Reading an antibody interface on a glutaredoxin

The binder covers a mostly helical patch on a glutaredoxin from a Gammaproteobacteria bacterium, where aromatic and aliphatic side chains lie among acidic and other polar ones. Every structure and every effect on binding here comes from computation, not experiment.

The target: MQTKFKVVVYGTKWCIYCIAARRLLKNKKIKYENIIVSNANKRKELELLSGGKTVPQIFINSKPIGGFDQLLSLEENGFLESMLEKS

The starting antibody Fv: VH: EVQLVESGGGLVQPGGSLRLSCAASGFPLKIRSIHWVRQAPGKGLEWVAYINPYYGFTSYADSVKGRFTISADTSKNTAYLQMNSLRAEDTAVYYCARLSFSPDKKESGSYWGQGTLVTVSS VL: DIQMTQSPSSLSASVGDRVTITCRASQSIGNFVAWYQQKPGKAPKLLIYSASKLVSGVPSRFSGSRSGTDFTLTISSLQPEDFATYYCQQYFSTRLTFGQGTKVEIK

Computed backbone of the complex, before any changes:
Amino acid sequence: MQTKFKVVVYGTKWCIYCIAARRLLKNKKIKYENIIVSNANKRKELELLSGGKTVPQIFINSKPIGGFDQLLSLEENGFLESMLEKS
Amino acid sequence: EVQLVESGGGLVQPGGSLRLSCAASGFPLKIRSIHWVRQAPGKGLEWVAYINPYYGFTSYADSVKGRFTISADTSKNTAYLQMNSLRAEDTAVYYCARLSFSPDKKESGSYWGQGTLVTVSS
Amino acid sequence: DIQMTQSPSSLSASVGDRVTITCRASQSIGNFVAWYQQKPGKAPKLLIYSASKLVSGVPSRFSGSRSGTDFTLTISSLQPEDFATYYCQQYFSTRLTFGQGTKVEIK
């Protein structure tokens, strides 16, 4: 999970929660890497790395935070910006 | 002053429908999320549904998914819970709540209505 | 979904007792835990957020702590007005979950 971006979103192009996650990050002007999970082997790899079975899966500072439900909770509770400032 | 007022509870037969309202005042609903949380008589709190009107995002507890629909009319500053195919186990006091917990030690945004009772009985 | 396993389900205590209530999360959730007090016929009242942060106006005899996925609410010296039901709640996700509740009764 090495990347030049503090935020990485794994998902698909058209999943509604993937679209919502990308919209949230764009609205907050947060740079992120978007990675499309294209096959079943890549989805299994993501499940092992993230601990989650669904898309999107979001990583901040190389740590899995979960899906859109978790990202939205971070934003609504004012933690998203402080997490990005760690490091 | 932030205030949430639920209405629309009542007695309904199994299989029936009911719509609950949550009138919000003191803040614009369009920039805040609303939860519905219920409590059966003598039981604990159970989360039911969530809406974020800004992102158009909703989610539901598995126990109500497919039967309940949360919505918001931001022009009326009101959230709704449409409850269909009601069952006896849906009998509860239903609260709407605005829940936001700040990391900077400001007063919490934990605001609850008074609750509205829904009784599902033959 | 994230399970919050709260214990005990009830306890009996006297005024002045130290009371400890525990919740365990089914996964790592950081400090995203709130504690509520609820009295009969009333909506829940927030006591603690962020696992350990006391809400303004809540008496200092209430405190919260975290050890890994274990969270604790402590009342250092129980008062007559503290006989109520207490709930933990995670907000790591917008899909909230509550503990089963702990009823604190007069011994």

H: and L: mark the binder's heavy and light chains, each numbered sequentially, and unprefixed residues belong to the target. Each mutant is built on the current lead, the best design so far, and compared with it.

1. Which direction does predicted binding move with valine in place of L:Thr94? Upward. This CDR-L3 threonine hydrogen-bonds to Asp69 and rests against Leu72 and Ser73. Valine gives up the side-chain bond, keeps the backbone one and packs against all three residues. Since the two side chains are similar in shape, the spot seems to prefer a methyl to a hydroxyl. This mutant becomes the current lead.

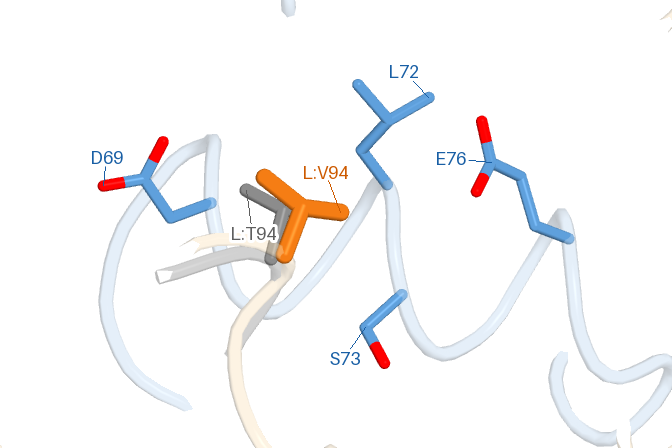
Valine in place of L:Thr94 near Asp69, Leu72 and Ser73, with the old side chain gray, the new one orange and target residues blue. Throughout, dashed lines are the polar contacts of just the one model drawn; the discussion ignores those that don't recur across predictions.

2. Were the binder to carry tyrosine in place of H:Phe57 and asparagine in place of L:Lys53, how would it fare in the prediction? Likely on par with the current lead, which stays. In CDR-H2, tyrosine preserves the ring's packing against Tyr17, Phe68 and Leu72 and adds a hydrogen bond to Asp69, without evident net benefit. Neither residue at L:53, in CDR-L2, steadily touches the target.

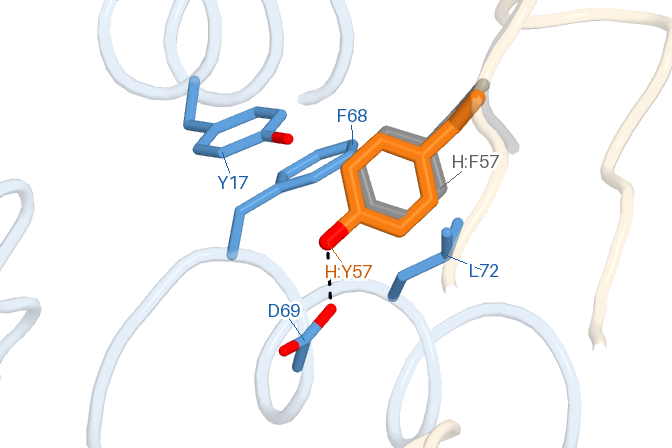
Tyrosine in place of H:Phe57, with Tyr17, Phe68, Asp69 and Leu72.

3. How should we rate tyrosine in place of H:Asn52, phenylalanine in place of H:Tyr54, valine in place of H:Pro103 and glutamate in place of L:Tyr91? Very harmful to predicted binding. The original residues bond to Glu76, bond to Arg23, lean on Phe79 and engage Ser73 and Asn77, respectively. The mutant cannot be placed reliably on the target, so we have no new contacts from which to assign blame.

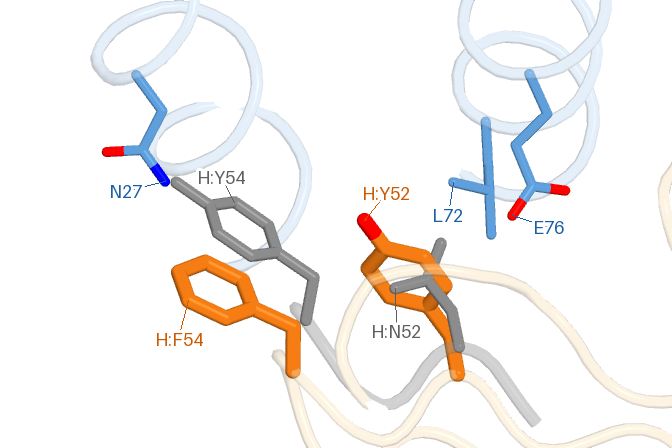
Tyrosine in place of H:Asn52 and phenylalanine in place of H:Tyr54, with Asn27, Leu72 and Glu76.

4. Does computed binding rise with aspartate in place of H:Tyr54, tyrosine in place of H:Phe57, isoleucine in place of L:Gly30 and threonine in place of L:Val55? Yes, it rises. In CDR-H2, H:Asp54 keeps the backbone bond to Arg23, H:Tyr57 both bonds to and packs against Asp69, and H:Tyr55 gains contact with Phe68. Neither light-chain position makes lasting contact. The same tyrosine brings no gain in mutant 2, so we cannot simply credit it. All four substitutions enter the current lead.

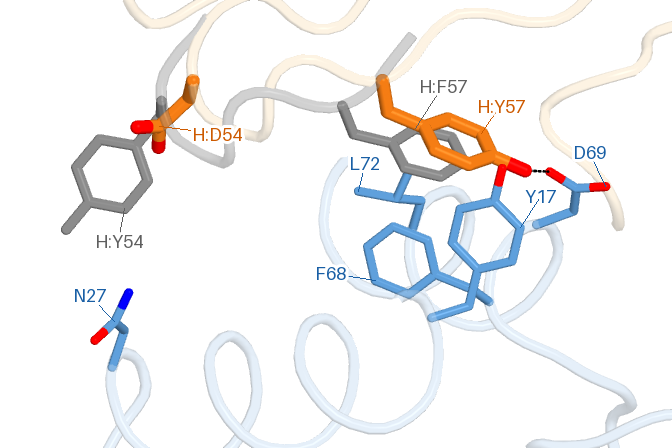
Aspartate in place of H:Tyr54 and tyrosine in place of H:Phe57, with Tyr17, Asn27, Phe68, Asp69 and Leu72.

5. Is modelled binding enhanced by asparagine in place of H:Ser33, serine in place of H:Tyr50, tryptophan in place of H:Tyr55 and glycine in place of H:Ser102? No, it is greatly diminished. Glu76 loses its hydrogen bonds from H:33 in CDR-H1 and from H:50 and the unchanged H:Asn52 in CDR-H2. Tryptophan reaches Asn27 but leaves Phe68 and Leu72, while H:102 remains peripheral. Stripping a carboxylate of its partners is a plausible cost.

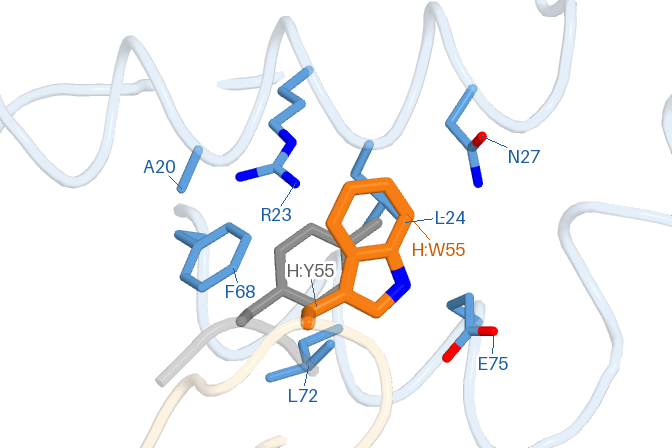
Tryptophan in place of H:Tyr55, with Arg23, Leu24, Asn27, Phe68 and Leu72.

6. How do methionine in place of H:Tyr57 and tyrosine in place of L:Arg95 change predicted affinity? They lower it sharply. Methionine covers the same residues but cannot supply the hydrogen bond to Asp69. In CDR-L3, an arginine lying against that aspartate gives way to a ring that only grazes it. Losing both polar partners may explain the drop.

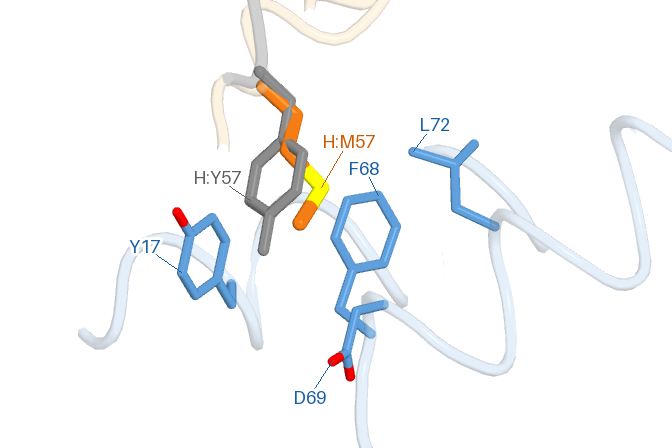
Methionine in place of H:Tyr57, with Tyr17, Phe68, Asp69 and Leu72.

7. Which way does computed binding move with lysine in place of H:Tyr57 and glycine in place of L:Ser93? Downward. Lysine forms a salt bridge with Asp69, and glycine turns a marginal position into a backbone bond to Ser73. However, L:Val94 loses its backbone bond to Asp69, and L:Arg95 loses contact too. The new bonds apparently fail to repay the disturbance to CDR-L3.

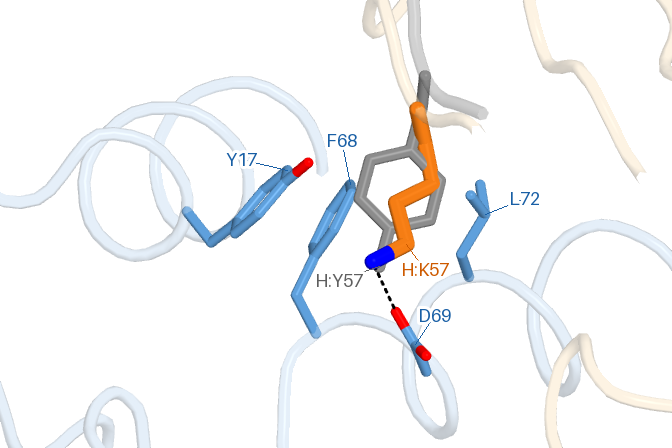
Lysine in place of H:Tyr57, with Tyr17, Phe68, Asp69 and Leu72.

8. Were the binder to carry lysine in place of H:Phe101 and serine in place of L:Val94, how would it fare? Far worse than the current lead, by prediction. The binder sits differently on the target. In CDR-H3, lysine trades phenylalanine's packing and backbone bond at Asn77 for contact with Glu81, while serine merely brushes Ser73. Two nonpolar footholds go together, and either could matter.

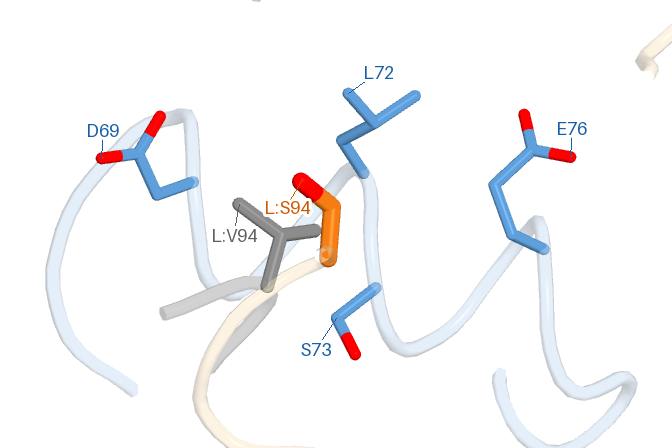
Serine in place of L:Val94, with Asp69, Leu72 and Ser73.

9. How should we rate serine in place of both H:Tyr50 and H:Tyr57, asparagine in place of H:Ser100 and aspartate in place of L:Phe92? Severely harmful to expected binding. No dependable bound arrangement emerges. H:Ser100 normally bonds to the Glu76 backbone, the tyrosines cover Leu72, and L:Phe92 meets Ile65 and Gln70. Small polar side chains probably cannot replace so much aromatic surface.

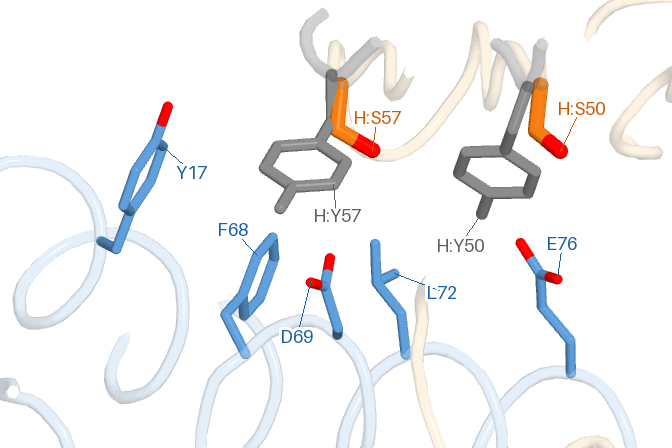
Serines in place of H:Tyr50 and H:Tyr57, laid onto the earlier design's pose, with Tyr17, Phe68, Asp69, Leu72 and Glu76.

10. Does predicted binding rise with histidine in place of both L:Phe92 and L:Ser93? No, it falls steeply. L:His93 gains a hydrogen bond to Gln70, but L:His92 scarcely reaches Ile65 and Gln70, where phenylalanine packs. Asp69 also loses its bond to H:Tyr57 and its contact with L:Arg95, and its bond to L:Val94 rearranges. These losses seem to outweigh the gains.

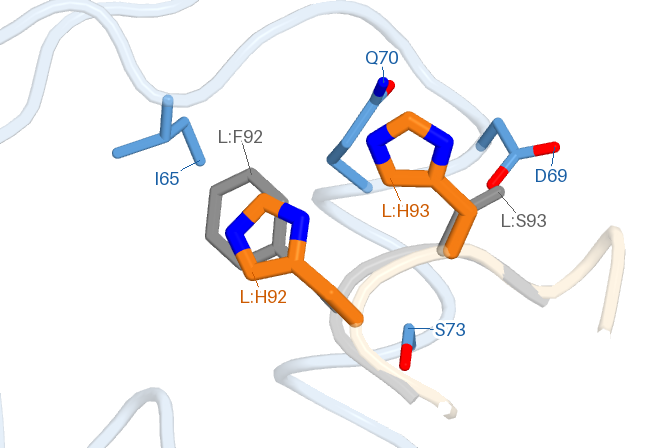
Histidines in place of L:Phe92 and L:Ser93, with Ile65, Asp69, Gln70 and Ser73.

11. Is modelled binding enhanced by tyrosine in place of L:Phe32? No, it is diminished. Both rings pack from CDR-L1 against Leu74 and Phe79, so the contacts do not explain the loss. Perhaps the added hydroxyl is unwelcome beside these nonpolar residues.

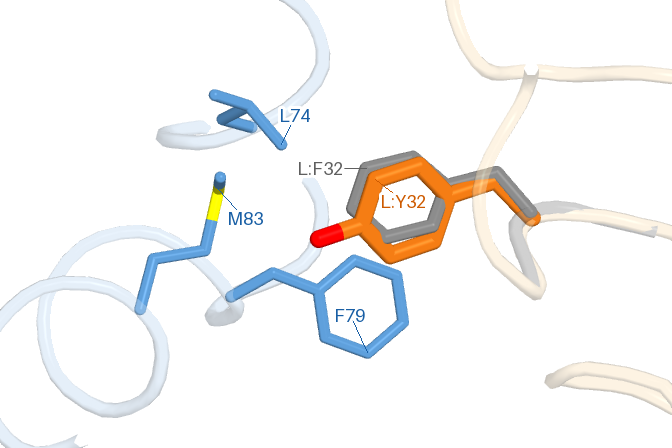
Tyrosine in place of L:Phe32, with Leu74, Phe79 and Met83.

12. How do tryptophan in place of L:Phe32 and glutamate in place of L:Arg95 change computed affinity? They lower it greatly. Tryptophan retains contact with Leu74 and Phe79. Glutamate puts a negative charge beside Asp69, which loses its bond to H:Tyr57, though it gains one from L:Ser93. Repulsion is a natural suspect, but the larger ring may contribute.

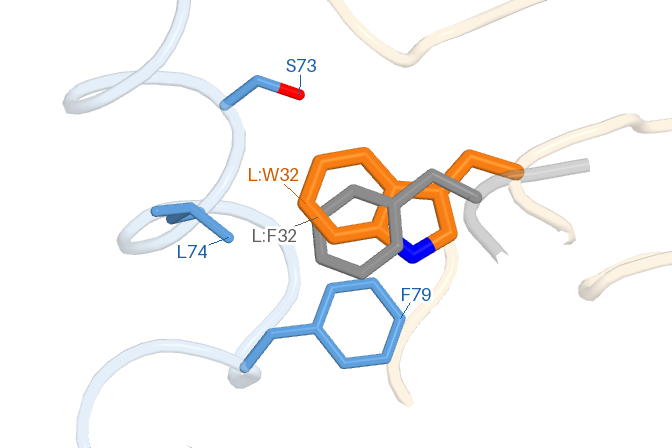
Tryptophan in place of L:Phe32, with Ser73, Leu74 and Phe79.

13. Which direction does predicted binding move with valine in place of H:Phe101? Downward. The backbone bond to Asn77 survives, but the packing against it disappears. With only one substitution, we can reasonably infer that the ring offers useful surface that valine lacks.

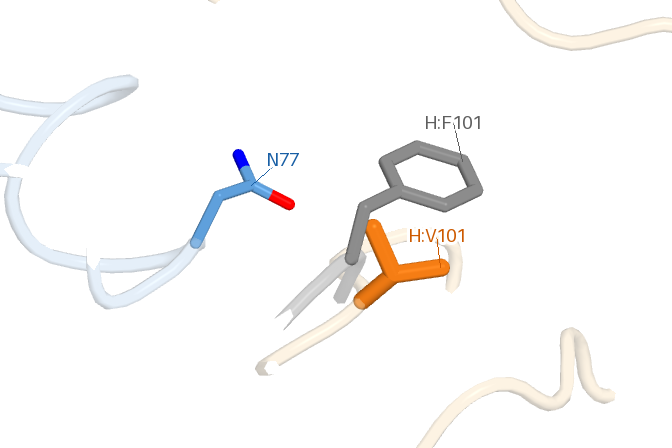
Valine in place of H:Phe101, with Asn77.

14. Were the binder to carry tyrosine in place of H:Ser33 and valine in place of H:Tyr55, how would it fare in the prediction? Likely on par with the current lead, which stays. Tyrosine exchanges a hydrogen bond to Glu76 for packing. Valine keeps Phe68 but lets go of Arg23, Leu24 and Leu72. Either these contacts are dispensable or the substitutions offset each other.

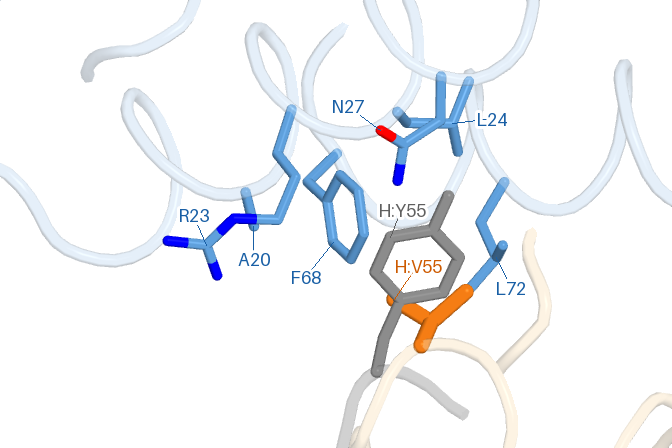
Valine in place of H:Tyr55, with Arg23, Leu24, Phe68 and Leu72.

15. How should we rate phenylalanine in place of H:Leu99 and glycine in place of L:Phe92? Harmful to modelled binding. The CDR-H3 leucine only skims Asn77, and its replacement finds no stable contact. Glycine forfeits the packing on Ile65 and Gln70, and H:Tyr55 leaves Phe68. The missing ring is a plausible cause, though it is not tested alone.

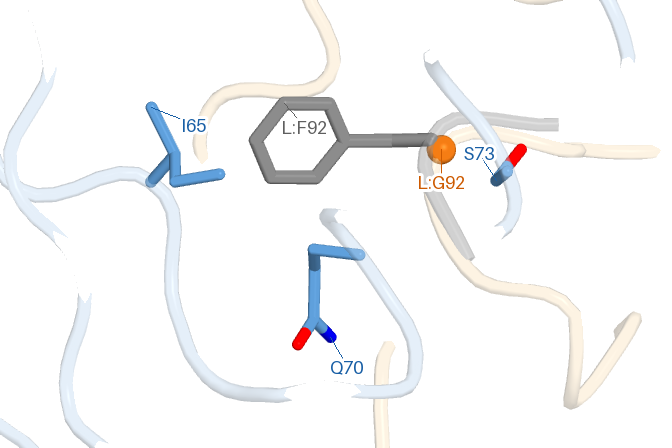
Glycine in place of L:Phe92, with Ile65, Gln70 and Ser73.

16. Does expected binding rise with glutamine in place of H:Ser100 and alanine in place of L:Phe32? Yes, it rises. In CDR-H3, glutamine maintains the bond to the Glu76 backbone. Alanine gives up Leu74 but keeps Phe79, which now also meets L:Ile30 and L:Asn31. A smaller side chain may let CDR-L1 settle closer, although we cannot separate the two substitutions. Both are kept, despite H:Asp104 now approaching the like-charged Glu81.

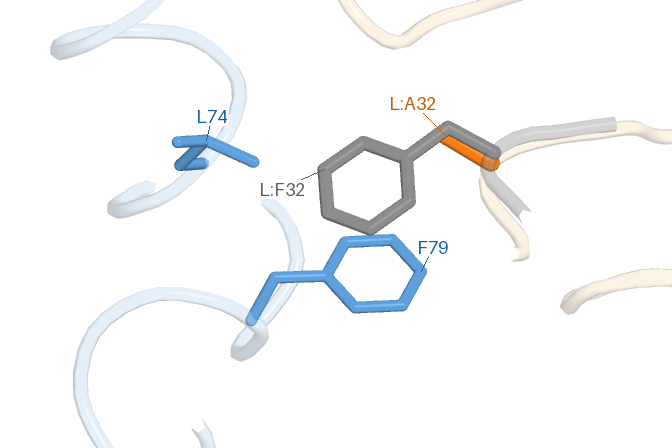
Alanine in place of L:Phe32, with Leu74 and Phe79.

Mutant 16 is the best design overall, with a confidently modelled interface and predicted binding far better than at the start. It carries H:Asp54, H:Tyr57, H:Gln100, L:Ile30, L:Ala32, L:Thr55 and L:Val94.

Its sequence: VH: EVQLVESGGGLVQPGGSLRLSCAASGFPLKIRSIHWVRQAPGKGLEWVAYINPDYGYTSYADSVKGRFTISADTSKNTAYLQMNSLRAEDTAVYYCARLQFSPDKKESGSYWGQGTLVTVSS VL: DIQMTQSPSSLSASVGDRVTITCRASQSIINAVAWYQQKPGKAPKLLIYSASKLTSGVPSRFSGSRSGTDFTLTISSLQPEDFATYYCQQYFSVRLTFGQGTKVEIK

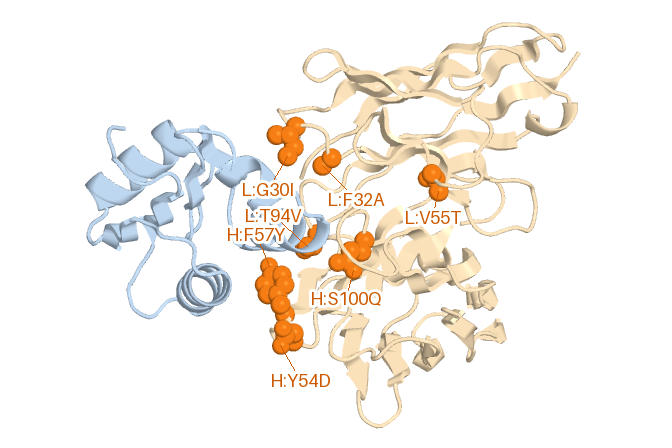
The final complex, with the target pale blue, the binder pale orange and side chains that differ from the start as orange spheres.

So what does this target want? Around Asp69 and Leu72, the predictions favor a small nonpolar valine at L:94, an aromatic ring at H:57 and a positive arginine at L:95. At Glu76 they favor hydrogen-bond donors, notably H:Tyr50 and H:Asn52, with H:100 bonding to the backbone. They also favor phenylalanine at H:101 beside Asn77 and at L:92 beside Ile65 and Gln70. Near Phe79, alanine at L:32 does well when paired with H:Gln100, while H:33 and H:55 show some latitude when changed together.

The predictions argue against enlarging the ring at L:32, placing an acid beside Asp69, removing several aromatic contacts at once, or gaining a polar bond at the expense of the backbone pairing between L:94 and Asp69.